Scientist: The target is a zinc finger CGNR domain-containing protein from Actinomycetes.

Target sequence: MPDLDRADLLLDLLNSAPVVGAGAGAGVDDLLDTDARAREWARSRGGAGTPVEAAHLRAARGVLQEVVRDRRPAADLQPFVDGVTWRPEIGAAGLRLYRHTGAAGDADRLLAVAAVLAWGALAERMPGRLRPCANGECHLFLLDRSRANTARWCSMRSCGNRMKARRHHARETPGTTGSGTP

Starting binder: SSKKAFEEGKKGYKEAYGEKLLDFFIKAERKRYKKKGLKDKASQDAAIAKLLDAIYESYKKRKKQ

Predicted starting complex, target first:
Amino acid sequence: MPDLDRADLLLDLLNSAPVVGAGAGAGVDDLLDTDARAREWARSRGGAGTPVEAAHLRAARGVLQEVVRDRRPAADLQPFVDGVTWRPEIGAAGLRLYRHTGAAGDADRLLAVAAVLAWGALAERMPGRLRPCANGECHLFLLDRSRANTARWCSMRSCGNRMKARRHHARETPGTTGSGTP
Amino acid sequence: SSKKAFEEGKKGYKEAYGEKLLDFFIKAERKRYKKKGLKDKASQDAAIAKLLDAIYESYKKRKKQ
Repeated sequence: MPDLDRADLLLDLLNSAPVVGAGAGAGVDDLLDTDARAREWARSRGGAGTPVEAAHLRAARGVLQEVVRDRRPAADLQPFVDGVTWRPEIGAAGLRLYRHTGAAGDADRLLAVAAVLAWGALAERMPGRLRPCANGECHLFLLDRSRANTARWCSMRSCGNRMKARRHHARETPGTTGSGTP
Repeated sequence: SSKKAFEEGKKGYKEAYGEKLLDFFIKAERKRYKKKGLKDKASQDAAIAKLLDAIYESYKKRKKQ
């Protein structure tokens, strides 16, 4: 089976509907809102790219986001992984566990199942490291792999730059000279 | 009617995935279609019914294998 970065898939799914713009002009840019966008999003991450898969992803995203924000009990994730089993195989290289999501391979559920299982693994192995961005307007999430575990922003490129731009914009006054900008 | 198609679609989804997952699915899709400009519940339900039908047909095909 191909290896997938399951923690990265989970984070990408959590962050697939970012808030863009600022203030009254802010809006949600849902990367899964059309069949074409959802297809590209899913296919680049090992998915089938079907409208059915996209629907499973959107449903799981909603529940996952609320769970990570402590607005919904984690038990509400259980229905997304019901019917998932593991098959042990013994070979010359030892034990392998193959995940099985239902009869005949339910390809349309695989990414959503993987994301929910990744949440479970992170909650067990890296408690407290997956959290919402401290910028309340951003609605993005971060996974802090650093030793200090004190990161507040989803990324410097996303929220760090946005907060820096807002700080600079808020300081500007009419008539500011065109002195050298970077 | 679109209301009848929606109720039949929900029954099919419940058979495949259970009622709790159906509730999460409906909430997510209604939010999406509302943002896309379908402002009344009937229009949202009609769009969701088409997706529910596709999901159930995919499930039936897999179940027969």

Colleague: Every structure and outcome here is a computed prediction, and nothing has been measured.

Scientist: What happens with Phe24 to Leu, in the binder's second helix?

Colleague: That variant is inferior to the starting design by the score. Phe24 lies against the target's Val63, Asp76 and Phe80, while leucine reaches only Val63 and Phe80. Some contacts form elsewhere, but the salt bridges from binder Lys20 to target Asp76 and from binder Lys27 to target Glu66 disappear. The broad ring probably fills this patch better.

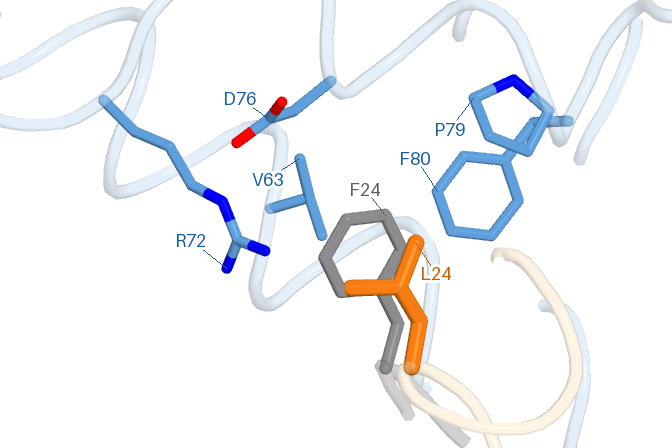
Phe24 to Leu near target Val63, Asp76 and Phe80, with the old side chain gray, the new one orange and target residues blue. Here and below, any dashes link polar atoms that lie close in one sampled model; the discussion ignores those that don't recur across predictions.

Scientist: And Glu29 to Ile, further along that helix?

Colleague: It is predicted to be very harmful. Glu29 forms a salt bridge with the target's Arg58, and with isoleucine the binder has no reliable placement. A hydrophobic side chain cannot balance the arginine's charge, which may be why.

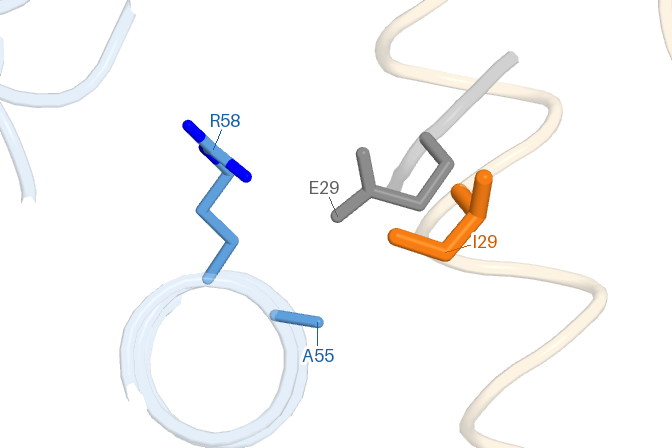
Glu29 to Ile beside target Ala55 and Arg58.

Scientist: How does Leu21 to Ala fare, also in the second helix?

Colleague: It underperforms in silico. Leu21 nestles against the target's Pro79 and Phe80, whereas alanine only grazes Pro79. A methyl group seems too short to cover this hydrophobic surface.

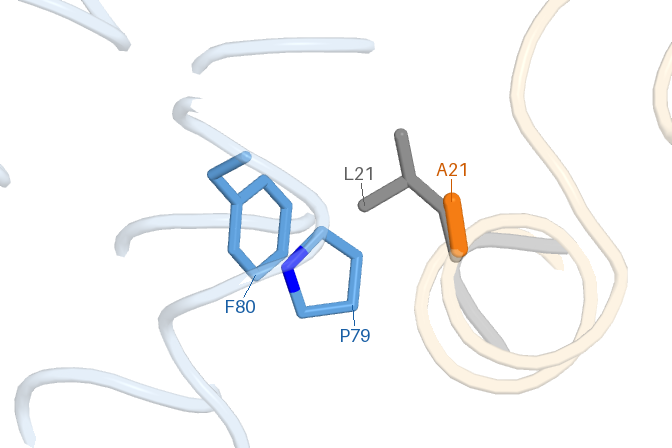
Leu21 to Ala beside target Pro79 and Phe80.

Scientist: What about Ala28 to Lys, in the middle of that helix?

Colleague: That is superior by the score and becomes the baseline. Ala28 rests against the target's Arg58, yet lysine makes no lasting contact with the target. Instead the binder shifts. Its Phe24 picks up target Gly62 and Glu66, and its Tyr17 trades target His56 and Arg109 for Pro79, while its Lys20 leaves Pro79. The benefit may come from this reseating.

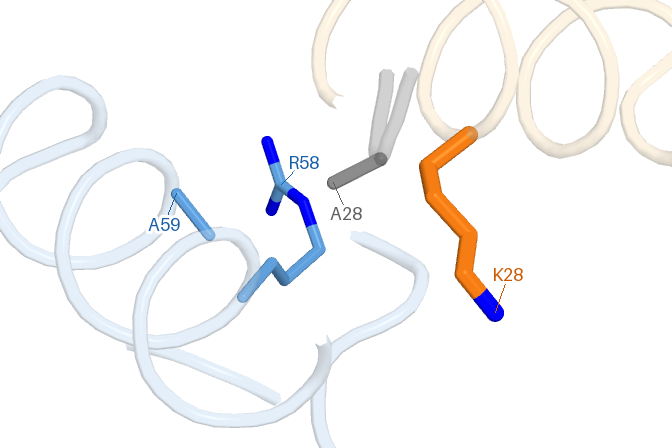
Ala28 to Lys near target Arg58 and Ala59.

Scientist: With Lys28 in place, what does Glu29 to Asn do?

Colleague: The variant falls far below the baseline by the score. The salt bridge to target Arg58 is again removed, and the predicted arrangement becomes uncertain. Asparagine is polar, but shorter and neutral. Taken with isoleucine, this suggests the position needs glutamate's charge, perhaps with its reach.

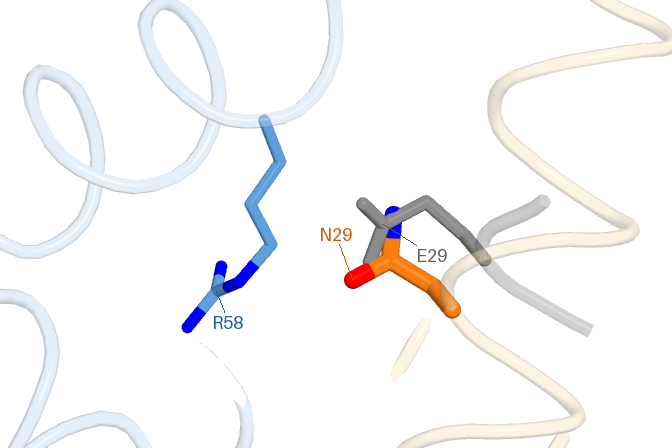
Glu29 to Asn beside target Arg58.

Scientist: Suppose we combine Tyr17 to Val, in the first helix, with Gln65 to Trp, at the binder's tail?

Colleague: The pair underperforms badly in silico. Tyr17 covers the target's Pro79 and Phe80, but valine keeps only Pro79. Tryptophan lies along target Gly102 and Ala103, giving up glutamine's hydrogen bond to the backbone of Ala104. Binder Leu21 also trades target Pro79 for Val63, and binder Lys61 leaves Ala104. Either edit could be responsible.

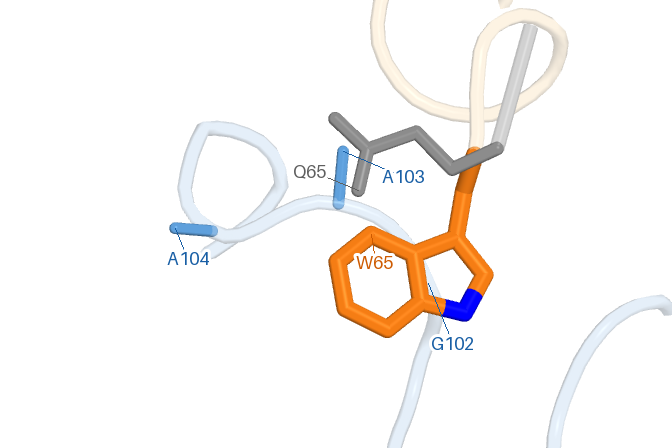
Gln65 to Trp beside target Gly102, Ala103 and Ala104.

Scientist: How about Arg32 to Lys with Lys35 to His, late in the second helix?

Colleague: Together they are predicted to be strongly harmful. Arg32 hydrogen-bonds to the backbone of target Asp33 and lies against Asp33 and Arg58, while Lys35 only brushes target Val28. The variant finds no dependable binding position. Arg32 has more to lose, though this pair cannot separate the effects.

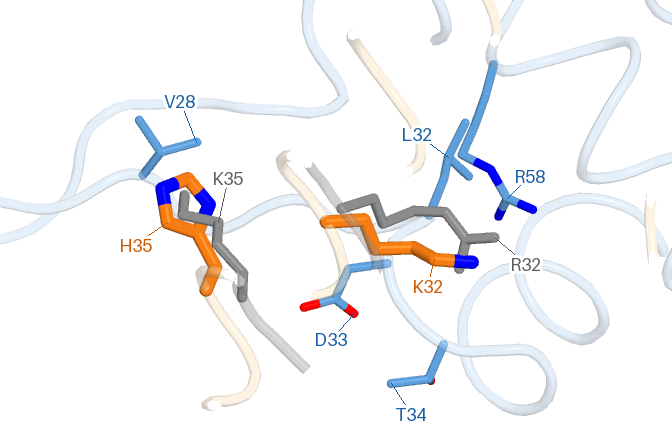
Arg32 to Lys and Lys35 to His near target Val28, Asp33 and Arg58.

Scientist: And Tyr13 to Leu, in the first helix, with Lys20 to Arg, in the second?

Colleague: By the score, that is markedly inferior. Tyr13 skims the target's Ala59, and leucine makes no stable contact. Arginine preserves Lys20's salt bridge to target Asp76. Binder Tyr17 leaves target Pro79 and hydrogen-bonds to His56, while binder Ile55 and Lys61 lose target His56 and Ala104, respectively. These modest changes don't readily explain so large a drop.

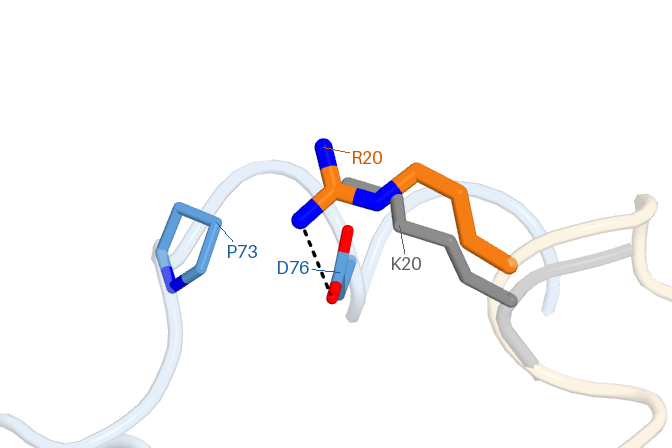
Lys20 to Arg near target Pro73 and Asp76.

Scientist: What if Phe24 to Leu comes with Ile55 to Lys, in the third helix?

Colleague: The variant greatly underperforms in silico. In the baseline, Phe24 spreads across the target's Gly62, Val63, Glu66 and Arg72, and Ile55 meets target His56. After the edits, it is unclear where the binder sits. Leucine alone is unfavorable in the starting design, and lysine adds charge at a packing contact, so both may contribute.

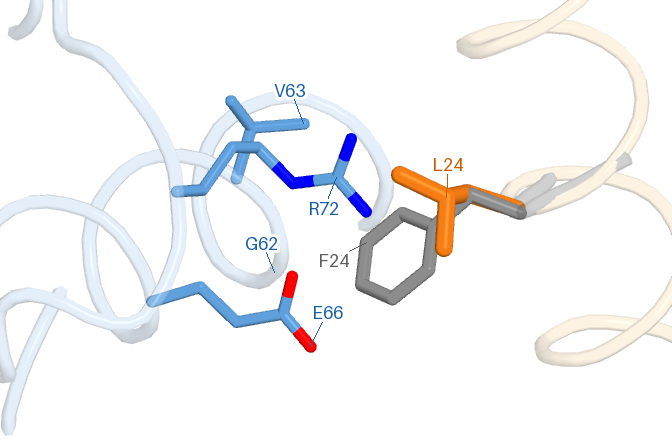
Phe24 to Leu, laid onto the baseline's pose, near target Gly62, Val63, Glu66 and Arg72.

Scientist: What comes of Tyr17 to Val with Arg62 to Glu, near the end of the third helix?

Colleague: The predicted effect is severely harmful. Tyr17 normally contacts target Pro79 and Phe80, and Arg62 lies against target Arg109 despite their like charges. Glutamate might seem a natural partner for Arg109, but no convincing complex emerges. With valine also present, we cannot blame the charge reversal alone.

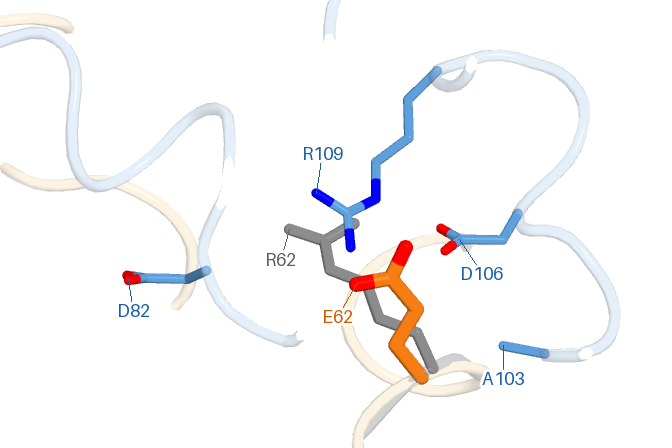
Arg62 to Glu, laid onto the baseline's pose, near target Asp82, Asp106 and Arg109.

Scientist: And Leu51 to Gln with Ser58 to Asn, both in the third helix?

Colleague: That is far inferior by the score. Leu51 sits against target Ala55, and Ser58 hydrogen-bonds to the backbone of target Gly105. The variant's placement is unreliable. Glutamine makes a hydrophobic contact polar, and asparagine needs more room than serine, so either could disturb the fit.

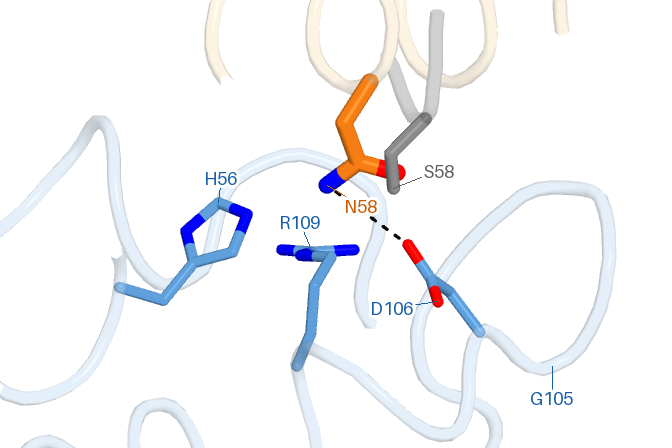
Ser58 to Asn near target Gly105, Asp106 and Arg109.

Scientist: What does Arg32 to Lys do by itself?

Colleague: It underperforms heavily in silico, so the earlier Lys35 edit isn't needed for a large drop. Lysine retains the positive charge, but the binder no longer docks convincingly. Arginine's flat guanidinium group probably matters, since it can hydrogen-bond to the backbone of target Asp33 while lying against target Arg58.

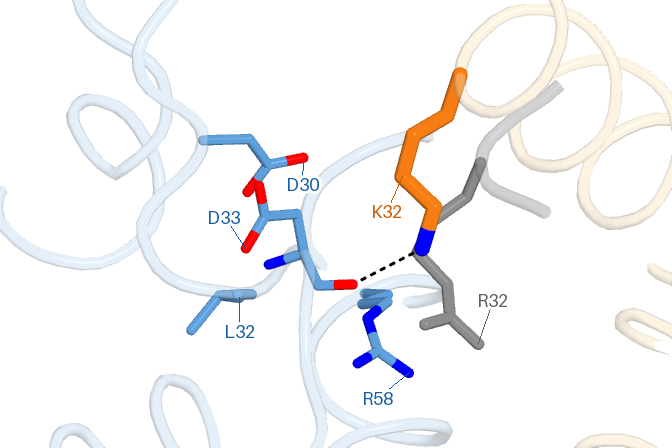
Arg32 to Lys near target Leu32, Asp33 and Arg58.

Scientist: How about Tyr17 to Gln with Lys36 to Gln, toward the end of the second helix?

Colleague: This pair is predicted to be helpful, and both edits join Lys28 in the baseline. Gln17 only lightly touches target His56, Pro79 and Phe80, where tyrosine packs against the latter two. Lys36 just grazes target Asp33 and Thr34, whereas Gln36 hydrogen-bonds to the backbone of Asp33. Binder Phe25 and Ile55 lose target Ala59 and His56, respectively. The hydrogen bond may outweigh the lost packing, but neither edit is tested alone.

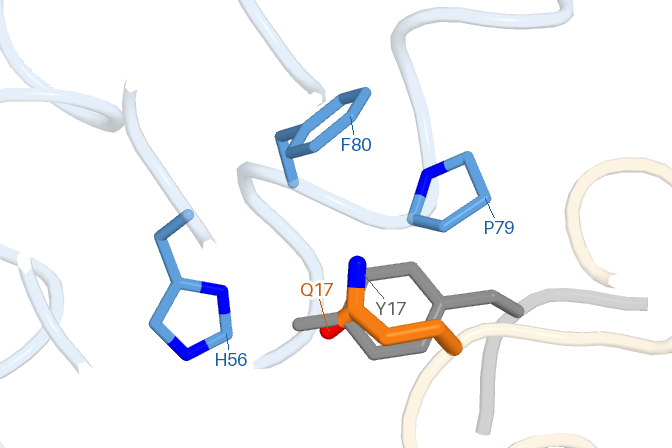
Tyr17 to Gln near target His56, Pro79 and Phe80.

Scientist: What follows from Phe25 to Glu, in the second helix, with Leu51 to Ile?

Colleague: The score puts it far below the baseline. Phe25 and Leu51 both press on the target's Ala55, and the variant has no well-defined binding position. Burying a charge against alanine is likely costly, although isoleucine's different branching could also hurt.

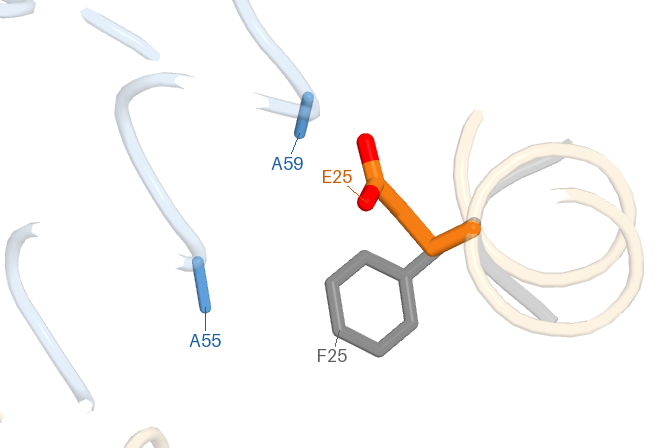
Phe25 to Glu, laid onto the baseline's pose, near target Ala55 and Ala59.

Scientist: And Gln17 to Asp with Arg62 to Asn?

Colleague: They are predicted to be very harmful. Gln17's contacts are light, but Arg62 now runs along target Gly105, Asp106 and Arg109, with a hydrogen bond between its backbone and that of target Ala104. The variant's docking is uncertain. Asparagine may be too short for that packing, or aspartate may sit poorly near hydrophobic Pro79 and Phe80 on the target.

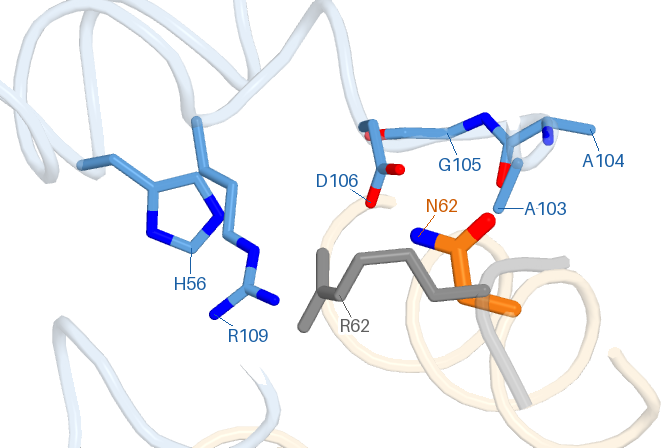
Arg62 to Asn, laid onto the baseline's pose, near target Ala104, Gly105, Asp106 and Arg109.

Scientist: What about Ser58 to His?

Colleague: It underperforms by a wide margin in silico. In this baseline, Ser58 hydrogen-bonds to target Asp108. Histidine keeps that bond and adds packing against target Val52 and Asp108, while binder Gln65 gains target Gly102. The contacts don't explain the drop, though a preference for a small residue would also fit the asparagine variant.

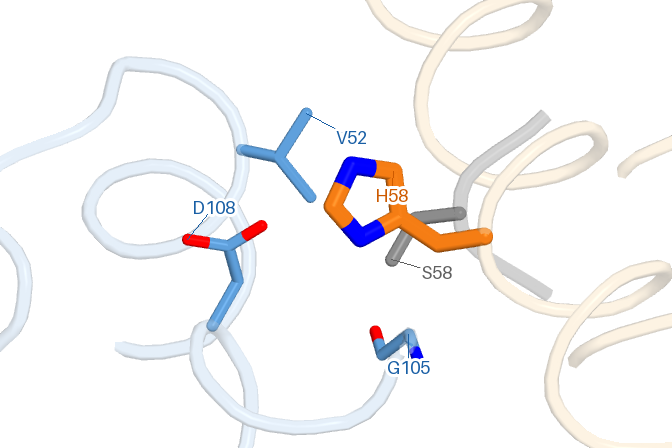
Ser58 to His near target Val52, Gly105 and Asp108.

Scientist: Which design comes out best overall?

Colleague: The one carrying Ala28 to Lys, Tyr17 to Gln and Lys36 to Gln. It is far superior to the start by the score, and its interface is predicted with confidence.

Final binder: SSKKAFEEGKKGYKEAQGEKLLDFFIKKERKRYKKQGLKDKASQDAAIAKLLDAIYESYKKRKKQ

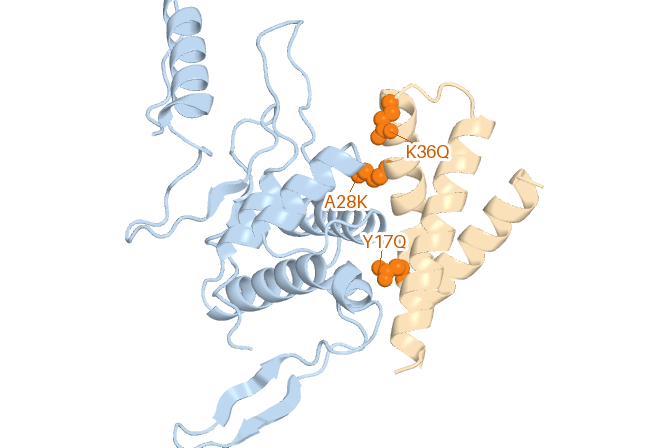
The final complex, with the target pale blue, the binder pale orange and side chains that differ from the start as orange spheres.

Scientist: So what does this target want from a binder?

Colleague: The predictions favor large hydrophobic side chains on the second helix: Leu21 against target Pro79 and Phe80, and Phe24 against target Gly62, Val63 and Glu66. They also favor Glu29 paired with target Arg58, and Arg32 reaching the backbone of target Asp33. Lys28 appears to help indirectly, Gln17 and Gln36 are favored as a pair, and small Ser58 suits the site by target Asp108.

With less certainty, since they change only in paired edits, the predictions support Phe25 and Leu51 over target Ala55, Lys20 by target Asp76, and Arg62 along the target's Ala104 to Arg109 stretch. They argue against shrinking Leu21 or Phe24, neutralizing Glu29, enlarging Ser58, or treating lysine as a substitute for Arg32.